The starting design is a 94-residue helical minibinder that lays its third and fourth helices against a 2'-deoxynucleoside 5'-phosphate N-hydrolase 1 from candidate-phyla bacteria. Nothing here is measured: both the structures and the effects of mutations come from computer prediction.

Target: MKIYISHSTHADYENNLYQVLRNSELNNKYEIFLPHEQSVAPVSSKDYIKQCDLVVAEVSYPATGQGIELGWANVFETPIVCVFKKGAKTARSLQIVSTDFIEYESGADLVQKLAAYLSSYK

Starting binder: SKKILKKVLKLAKKILKRASKREKISSEDLKELIKALKKAAKEEEDEDAADAFEDDAAFLSFFAIADVFSDKAFDTLSKILDLVIEDVEELLSQ

Predicted structure:
């Protein structure tokens, strides 16, 4: 199962998202694509999203680049699950492209809730 | 400002009408709407309304780069424009 991680570049995604996912059990169970990882060759996010089975969108920090990524996922009909930090204001328009929203309080909570969601995913 | 809100409304309705007919959407019209939304966000004192306009501009940016739209793309664009129109009409009714 291939998973694309969509997120804003305006937050500390290296520490709060990338390391959290790479150090978790999810890293061993799923093929996780982190688009701004240093070892990733420059490839269009459009092409990666088209090949993925799911987009996990961290939507706590709205950004134009993420909107473009979610537009591609929507037209390719790649499913989108949105994850957001407790207390974050999320865009109302996200409900146009996703019905699955997961609130998390910490990195550990994010991993736990994603693991549960993905284990029930078809 | 009511001036920028009326511009957003006019552009959004124009694009929505074409999307409902599955007609080609002008990239220039979309870029003008995006620009108007960003200006509306800057001028809007209500932070929730300003954030909504920025979020809508972000989603619409996808459609400004597309050449040909699928039925899915037209449907998604139409739904975003409905949200824009609803928000602007509510603000103008105050």
């Amino acid at each position: 199962m291939k998973i694309y991680i969509s997120h804003s570049t305006h937050a500390d995604y290296e520490n709060n998202l990338y390391q959290v996912l790479r150090n978790s059990e999810l890293n061993n169970k799923y093929e996780i694509f982190l688009p701004h990882e240093q070892s990733v060759a420059p490839v269009s996010s459009k092409d990666y999203i088209k090949q993925c089975d799911l987009v996990v969108a961290e939507v706590s920090y709205p950004a134009t680049g993420q909107g473009i990524e979610l537009g591609w996922a929507n037209v390719f009909e790649t499913p989108i699950v949105c994850v957001f930090k407790k207390g974050a204001k999320t865009a109302r328009s996200l409900q146009i492209v996703s019905t699955d929203f997961i609130e998390y309080e910490s990195g550990a909570d994010l991993v736990q809730k994603l693991a549960a969601y993905l284990s029930s995913y078809k | 400002s009511k001036k920028i809100l009326k511009k957003v409304l006019k552009l959004a309705k124009k694009i929505l009408k074409r999307a409902s007919k599955r007609e080609k959407i002008s990239s220039e019209d979309l870029k003008e709407l995006i620009k108007a939304l960003k200006k509306a966000a800057k001028e809007e004192e209500d932070e929730d309304a300003a954030d909504a306009f920025e979020d809508d501009a972000a989603f619409l940016s996808f459609f400004a780069i597309a050449d040909v739209f699928s039925d899915k793309a037209f449907d998604t664009l139409s739904k975003i424009l409905d949200l824009v129109i609803e928000d602007v009409e509510e603000l103008l009714s105050q």

On helix 3, the binder's F62 rests against target I68, G71, W72 and V75, while F59 meets target L70, S93, L94 and V97. On helix 4, K79, I80 and L83 gather around the target's I96. Salt bridges link binder D48 and D51 to target K89, and binder D87 to target R92. Each round mutates the best design so far and is compared with it.

Round 1 is S61→P/F62→S, and predicted recognition of the target is far poorer. Both binder residues originally touch target I68, but the variant cannot be placed reliably, so its contacts are unknown. Proline tends to disrupt a helix and serine gives up a large nonpolar surface, so either could be responsible. The starting design stays.

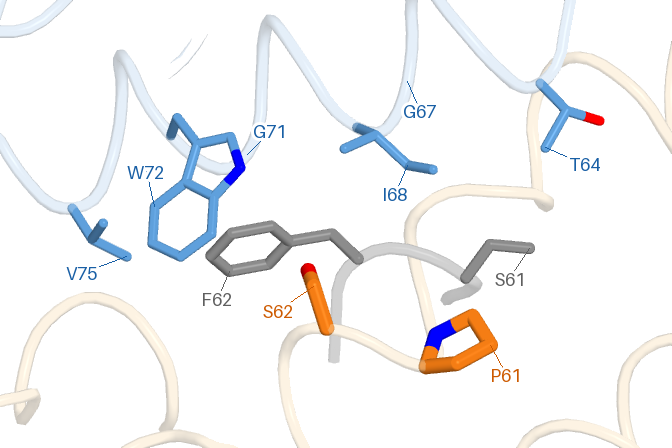
S61→P/F62→S laid onto the earlier pose near target I68, G71, W72 and V75, with old side chains gray, new ones orange and target residues blue. Only one of the repeated predictions is pictured each time, with dashes for its possible hydrogen bonds; the text counts only contacts that most of the models share.

In round 2, A58→D strongly favors binding in the model. The helix 3 alanine simply leans on target T64, whereas the aspartate hydrogen-bonds to the backbone of target G65 and G67. Glycines leave their backbone NH groups accessible, which probably makes this a good site for a carboxylate. The mutation is kept.

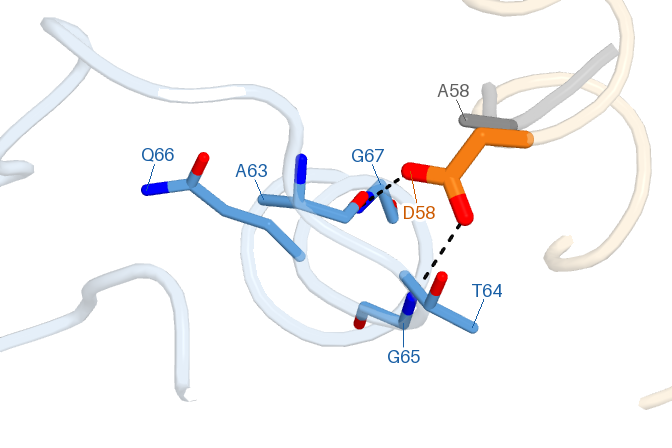
A58→D beside the target stretch from A63 to G67.

With E54→Q in round 3, the complex is likely looser. Neither side chain at this helix 3 position holds a steady contact with the target. However, binder D58 trades its G65 and G67 backbone bonds for a bond to target T64, so the cost may be indirect. E54 stays.

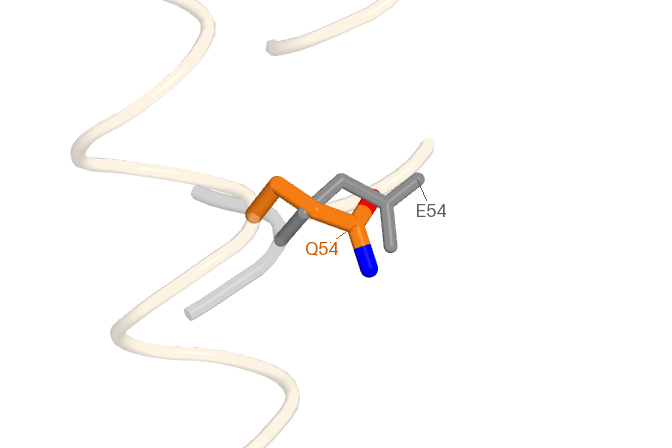
E54→Q, with no target residue near enough to be drawn.

Round 4 introduces D51→I/D55→G/K79→Q, which raises predicted affinity. On helix 3, isoleucine replaces the salt bridge to target K89 with packing against K89 and T90, and binder E47 also settles against that lysine. G55 only grazes target A91 and S93, where the aspartate had rested on A91. On helix 4, Q79 keeps the contact with target I96. The hydrocarbon stem of K89 may suit a nonpolar neighbor, but the gain belongs to the set, and all three mutations carry forward.

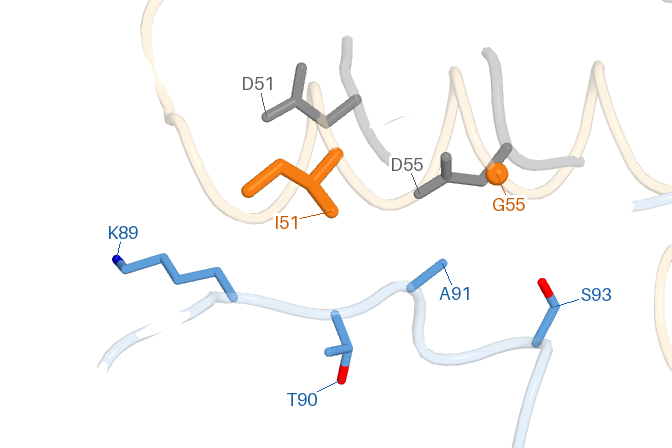
D51→I and D55→G near target K89, T90, A91 and S93.

Round 5, I51→L/F62→Y, looks like a downgrade in silico. Leucine keeps target K89 and T90 and adds A91, though binder E47 no longer leans on K89. Tyrosine retains target G71, W72 and V75 but loses I68. Its hydroxyl may sit poorly on this nonpolar patch, although the two effects cannot be separated. Both are dropped.

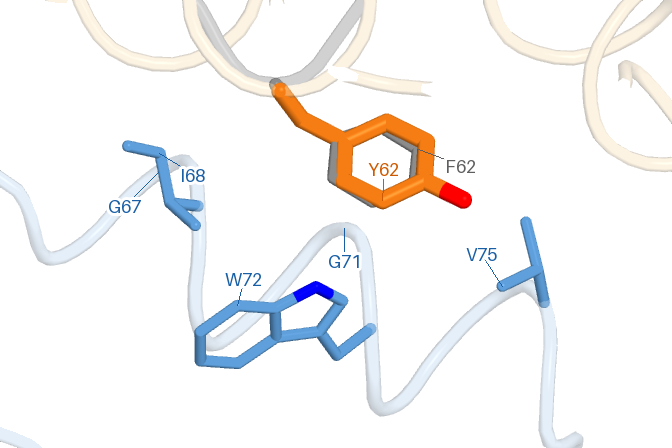
F62→Y against target I68, G71, W72 and V75.

Under I51→T/K72→Y in round 6, the interaction is predicted to be strongly disfavored. Threonine still touches target K89 and T90. On helix 4, the lysine lay against target N74 and E77, while the tyrosine hydrogen-bonds to N74 and leaves E77. Less nonpolar surface at binder position 51, or a lost positive charge near E77, might matter, but the contacts hardly explain so large a drop. Neither is kept.

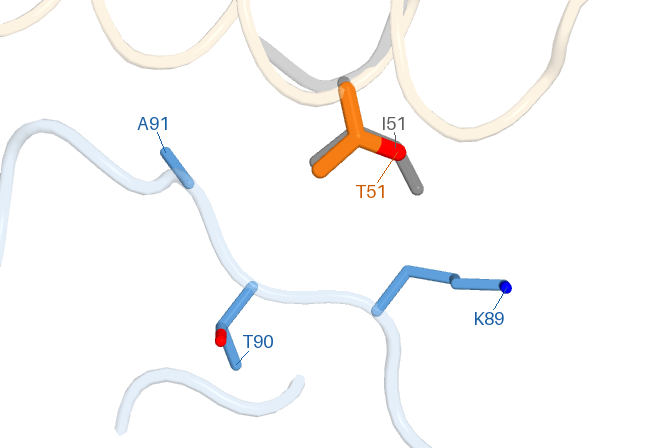
I51→T beside target K89, T90 and A91.

In round 7's A52→D/F59→L variant, modelled recognition is better. Both sit on helix 3. A52 has no steady partner, but aspartate forms a salt bridge with target R92 and a hydrogen bond to its backbone, while binder E86 gives up its own bridge to that arginine. Leucine keeps target L70 and S93 and lets go of G67 and V97, and binder A66 and V68 come to rest on target W72. The new acid is an appealing explanation, though the smaller leucine could also help the binder settle. Both join the best design so far.

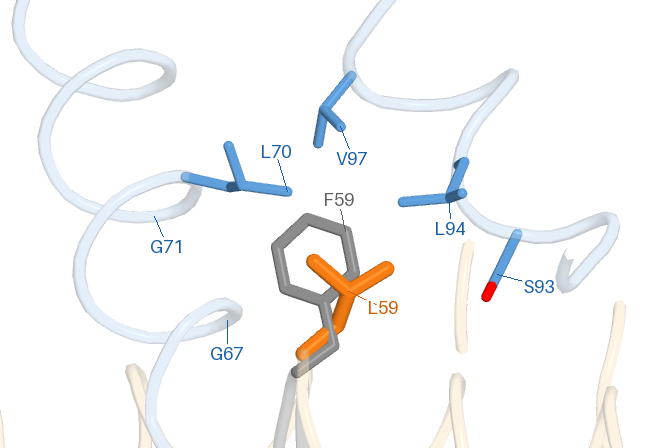
F59→L among target G67, L70, S93, L94 and V97.

Round 8 applies L60→A/I80→L/L83→F, which disfavors binding in the model. Position 60 on helix 3 has no steady target contact either way. On helix 4, L80 still meets target I96, and F83 still meets R92, S93 and I96. Further off, binder E47 and D48 lose their salt bridges to target K89, perhaps because altered packing within the binder shifts helix 3. The set is discarded.

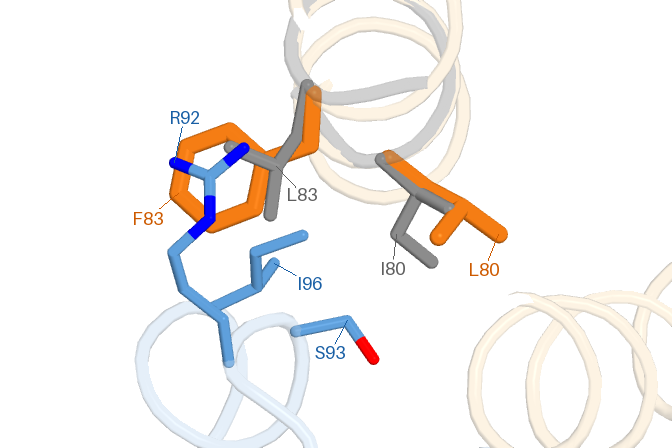
I80→L and L83→F next to target R92, S93 and I96.

With I51→L/F62→T in round 9, the complex is likely much looser. Leucine again adds target A91. Threonine hydrogen-bonds to the backbone of target G67 and I68, but loses the phenylalanine's packing with I68 and V75. Binder L59 and I65 also leave target L70 and I68, respectively. Round 5 shares the leucine and suffers less, which suggests that an aromatic ring at binder position 62 is worth more than these hydrogen bonds. Neither mutation is retained.

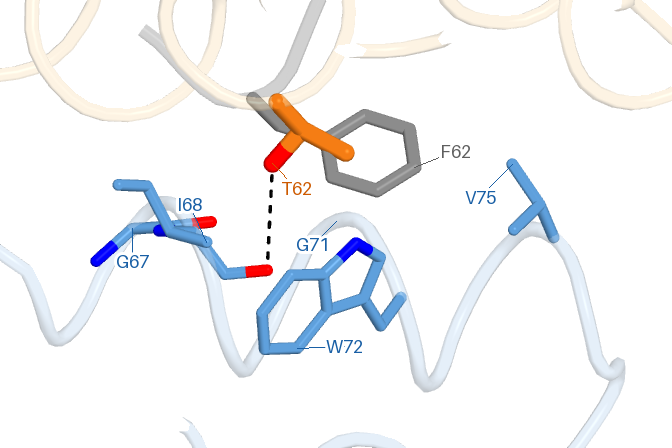
F62→T near target G67, I68, G71, W72 and V75.

Introducing L9→K/D75→E/L83→F in round 10 leaves predicted affinity about where it was. Position 9 on helix 1 and position 75 on helix 4 have no steady target contacts, and F83 keeps the leucine's partners. Binder E86 takes over the bridge to target R92 from D52, so one acid may be covering for another. The best design so far is unchanged.

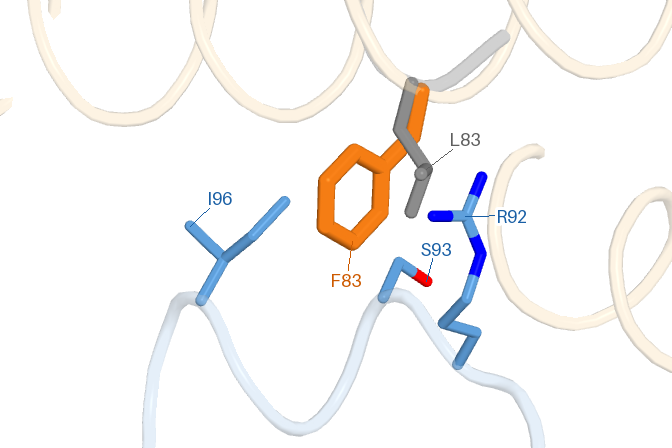
L83→F facing target R92, S93 and I96.

Round 11, I65→V/L83→F, looks like a wash computationally. The shorter valine on helix 3 loses steady contact with target I68, while F83 covers the same target residues as before. That touch on I68 seems dispensable, and the pair is not adopted.

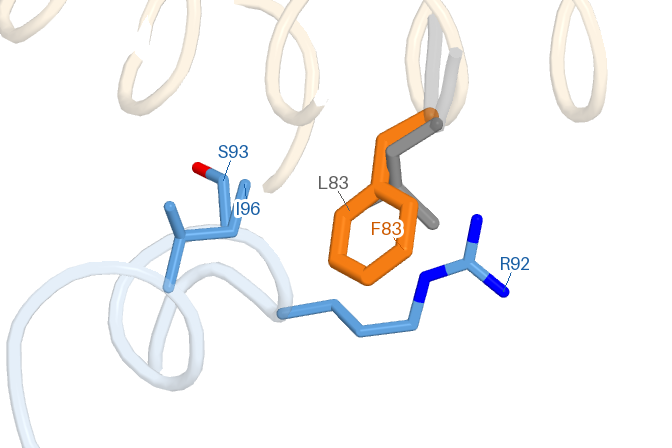
L83→F alongside target R92, S93 and I96.

Under V68→I/S70→T in round 12, the interaction is expected to be essentially unaffected. Both lie in the binder loop between helices 3 and 4, where isoleucine touches target W72 as valine did and position 70 stays off the interface. Binder D58 swaps its glycine bonds for the backbone of target A63, and binder K38 bonds to target T64. These gains may offset a loss like that in round 3. Neither mutation is kept.

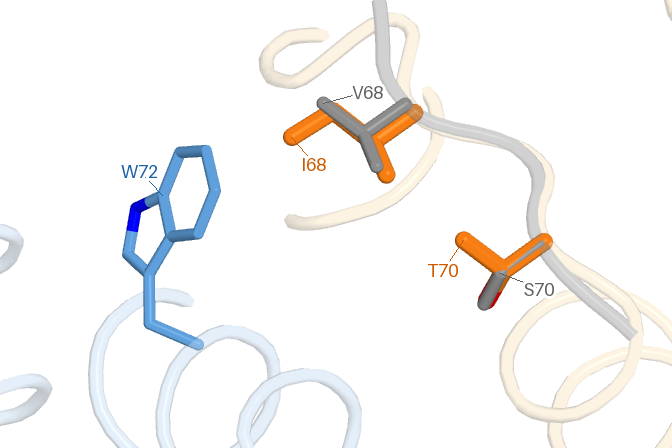
The binder's V68→I/S70→T with target W72.

In round 13's D52→I/K72→H/L83→D variant, predicted recognition is poorer. Isoleucine only brushes target R92, giving up the aspartate's salt bridge and backbone bond. D83 bridges to R92 but loses the leucine's packing with target R92, S93 and I96. Histidine adds hydrogen bonds to target N74, while binder D58 slips off the glycines. The new polar contacts apparently fail to cover the losses, and all three mutations are dropped.

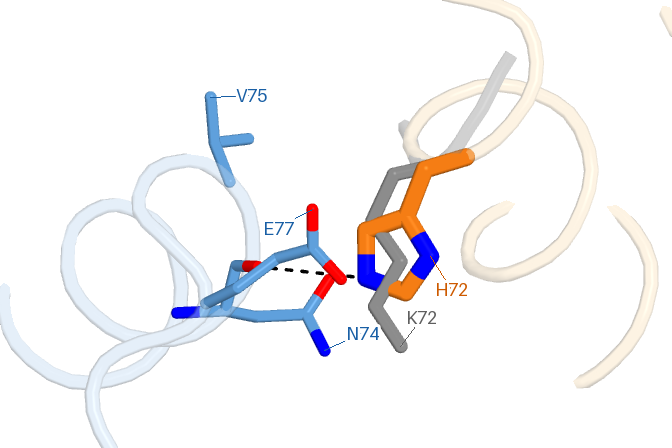
K72→H near target N74, V75 and E77.

Round 14 applies I65→V alone, and it is binding-neutral in the model. Valine just skims target I68, where isoleucine made firmer contact. Read with round 11, this suggests that L83→F is neutral too. I65 stays.

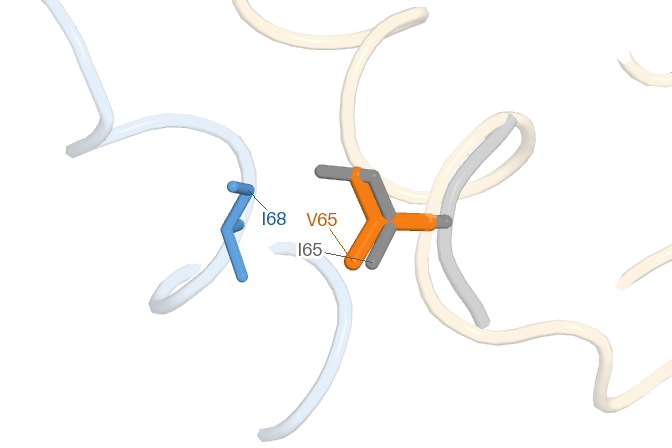
I65→V beside target I68.

With A66→S/L83→F in round 15, the complex is likely no different. Serine in the binder loop has only a faint contact with target W72, which the alanine rested against, and F83 keeps its usual partners. The loop contact appears to contribute little. Neither mutation carries forward.

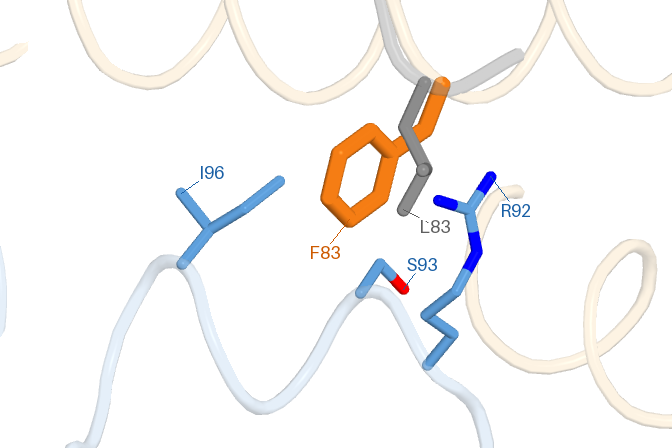
L83→F against target R92, S93 and I96.

Introducing K39→Q/E54→Q/L83→F in round 16 roughly preserves predicted affinity. Position 39 on helix 2 remains off the interface, Q54 now reaches target P62, and F83 behaves as before. The salt bridges from binder E47 to target K89 and from binder D52 to target R92 disappear, while binder K38 and D58 gain hydrogen bonds around target A63 and T64. The penalty E54→Q showed in round 3 therefore seems to depend on context. The set is not kept.

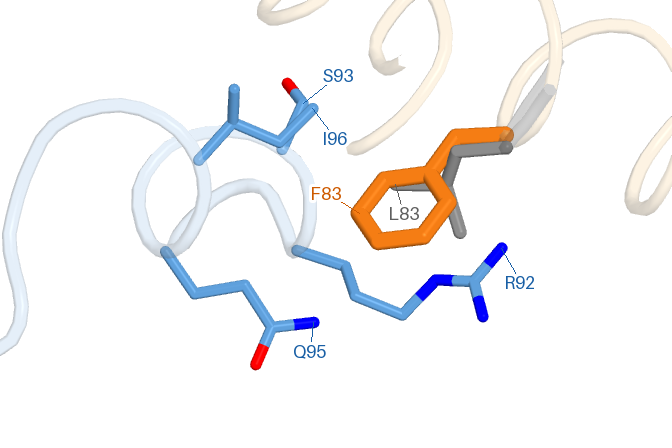
L83→F near target R92, S93, Q95 and I96.

The best design overall is the one from round 7, carrying D51→I/A52→D/D55→G/A58→D/F59→L/K79→Q. It is predicted to bind far better than the start, with a confidently modelled interface.

Final binder: SKKILKKVLKLAKKILKRASKREKISSEDLKELIKALKKAAKEEEDEDAAIDFEGDADLLSFFAIADVFSDKAFDTLSQILDLVIEDVEELLSQ

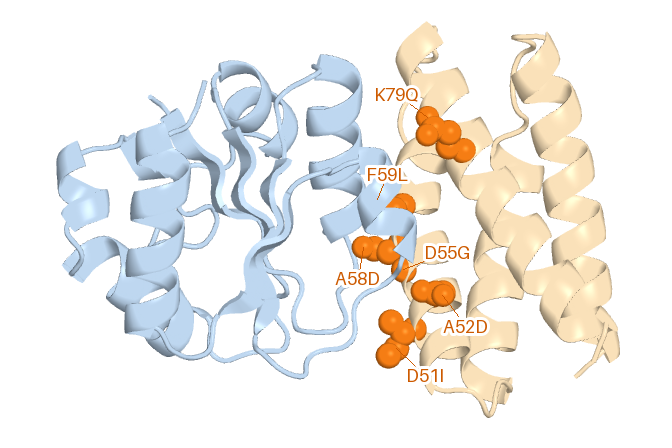
The final complex, with the target pale blue, the binder pale orange and the side chains that differ from the start as orange spheres.

For this target, the predictions most clearly favor an aspartate at binder position 58, facing the backbone around target G65 and G67. They also favor phenylalanine at 62 over the target's I68/W72/V75 patch, although it is only ever replaced alongside another mutation. Leucine at 59 and isoleucine at 51, both from successful combinations, supply nonpolar contact with target L70 and K89/T90, respectively. Binder acids at 47 and 48 pair with target K89, and those at 52 and 87 with target R92. Near target I96, binder position 83 accepts leucine or phenylalanine, and small changes at binder positions 65, 66 and 68 matter little.

The predictions argue against small polar residues at binder position 62 and proline at 61. More tentatively, they disfavor tyrosine at 62, replacing I51 or K72, and putting a charge at 83. Extra hydrogen bonds are a poor guide here when they come at the expense of nonpolar packing.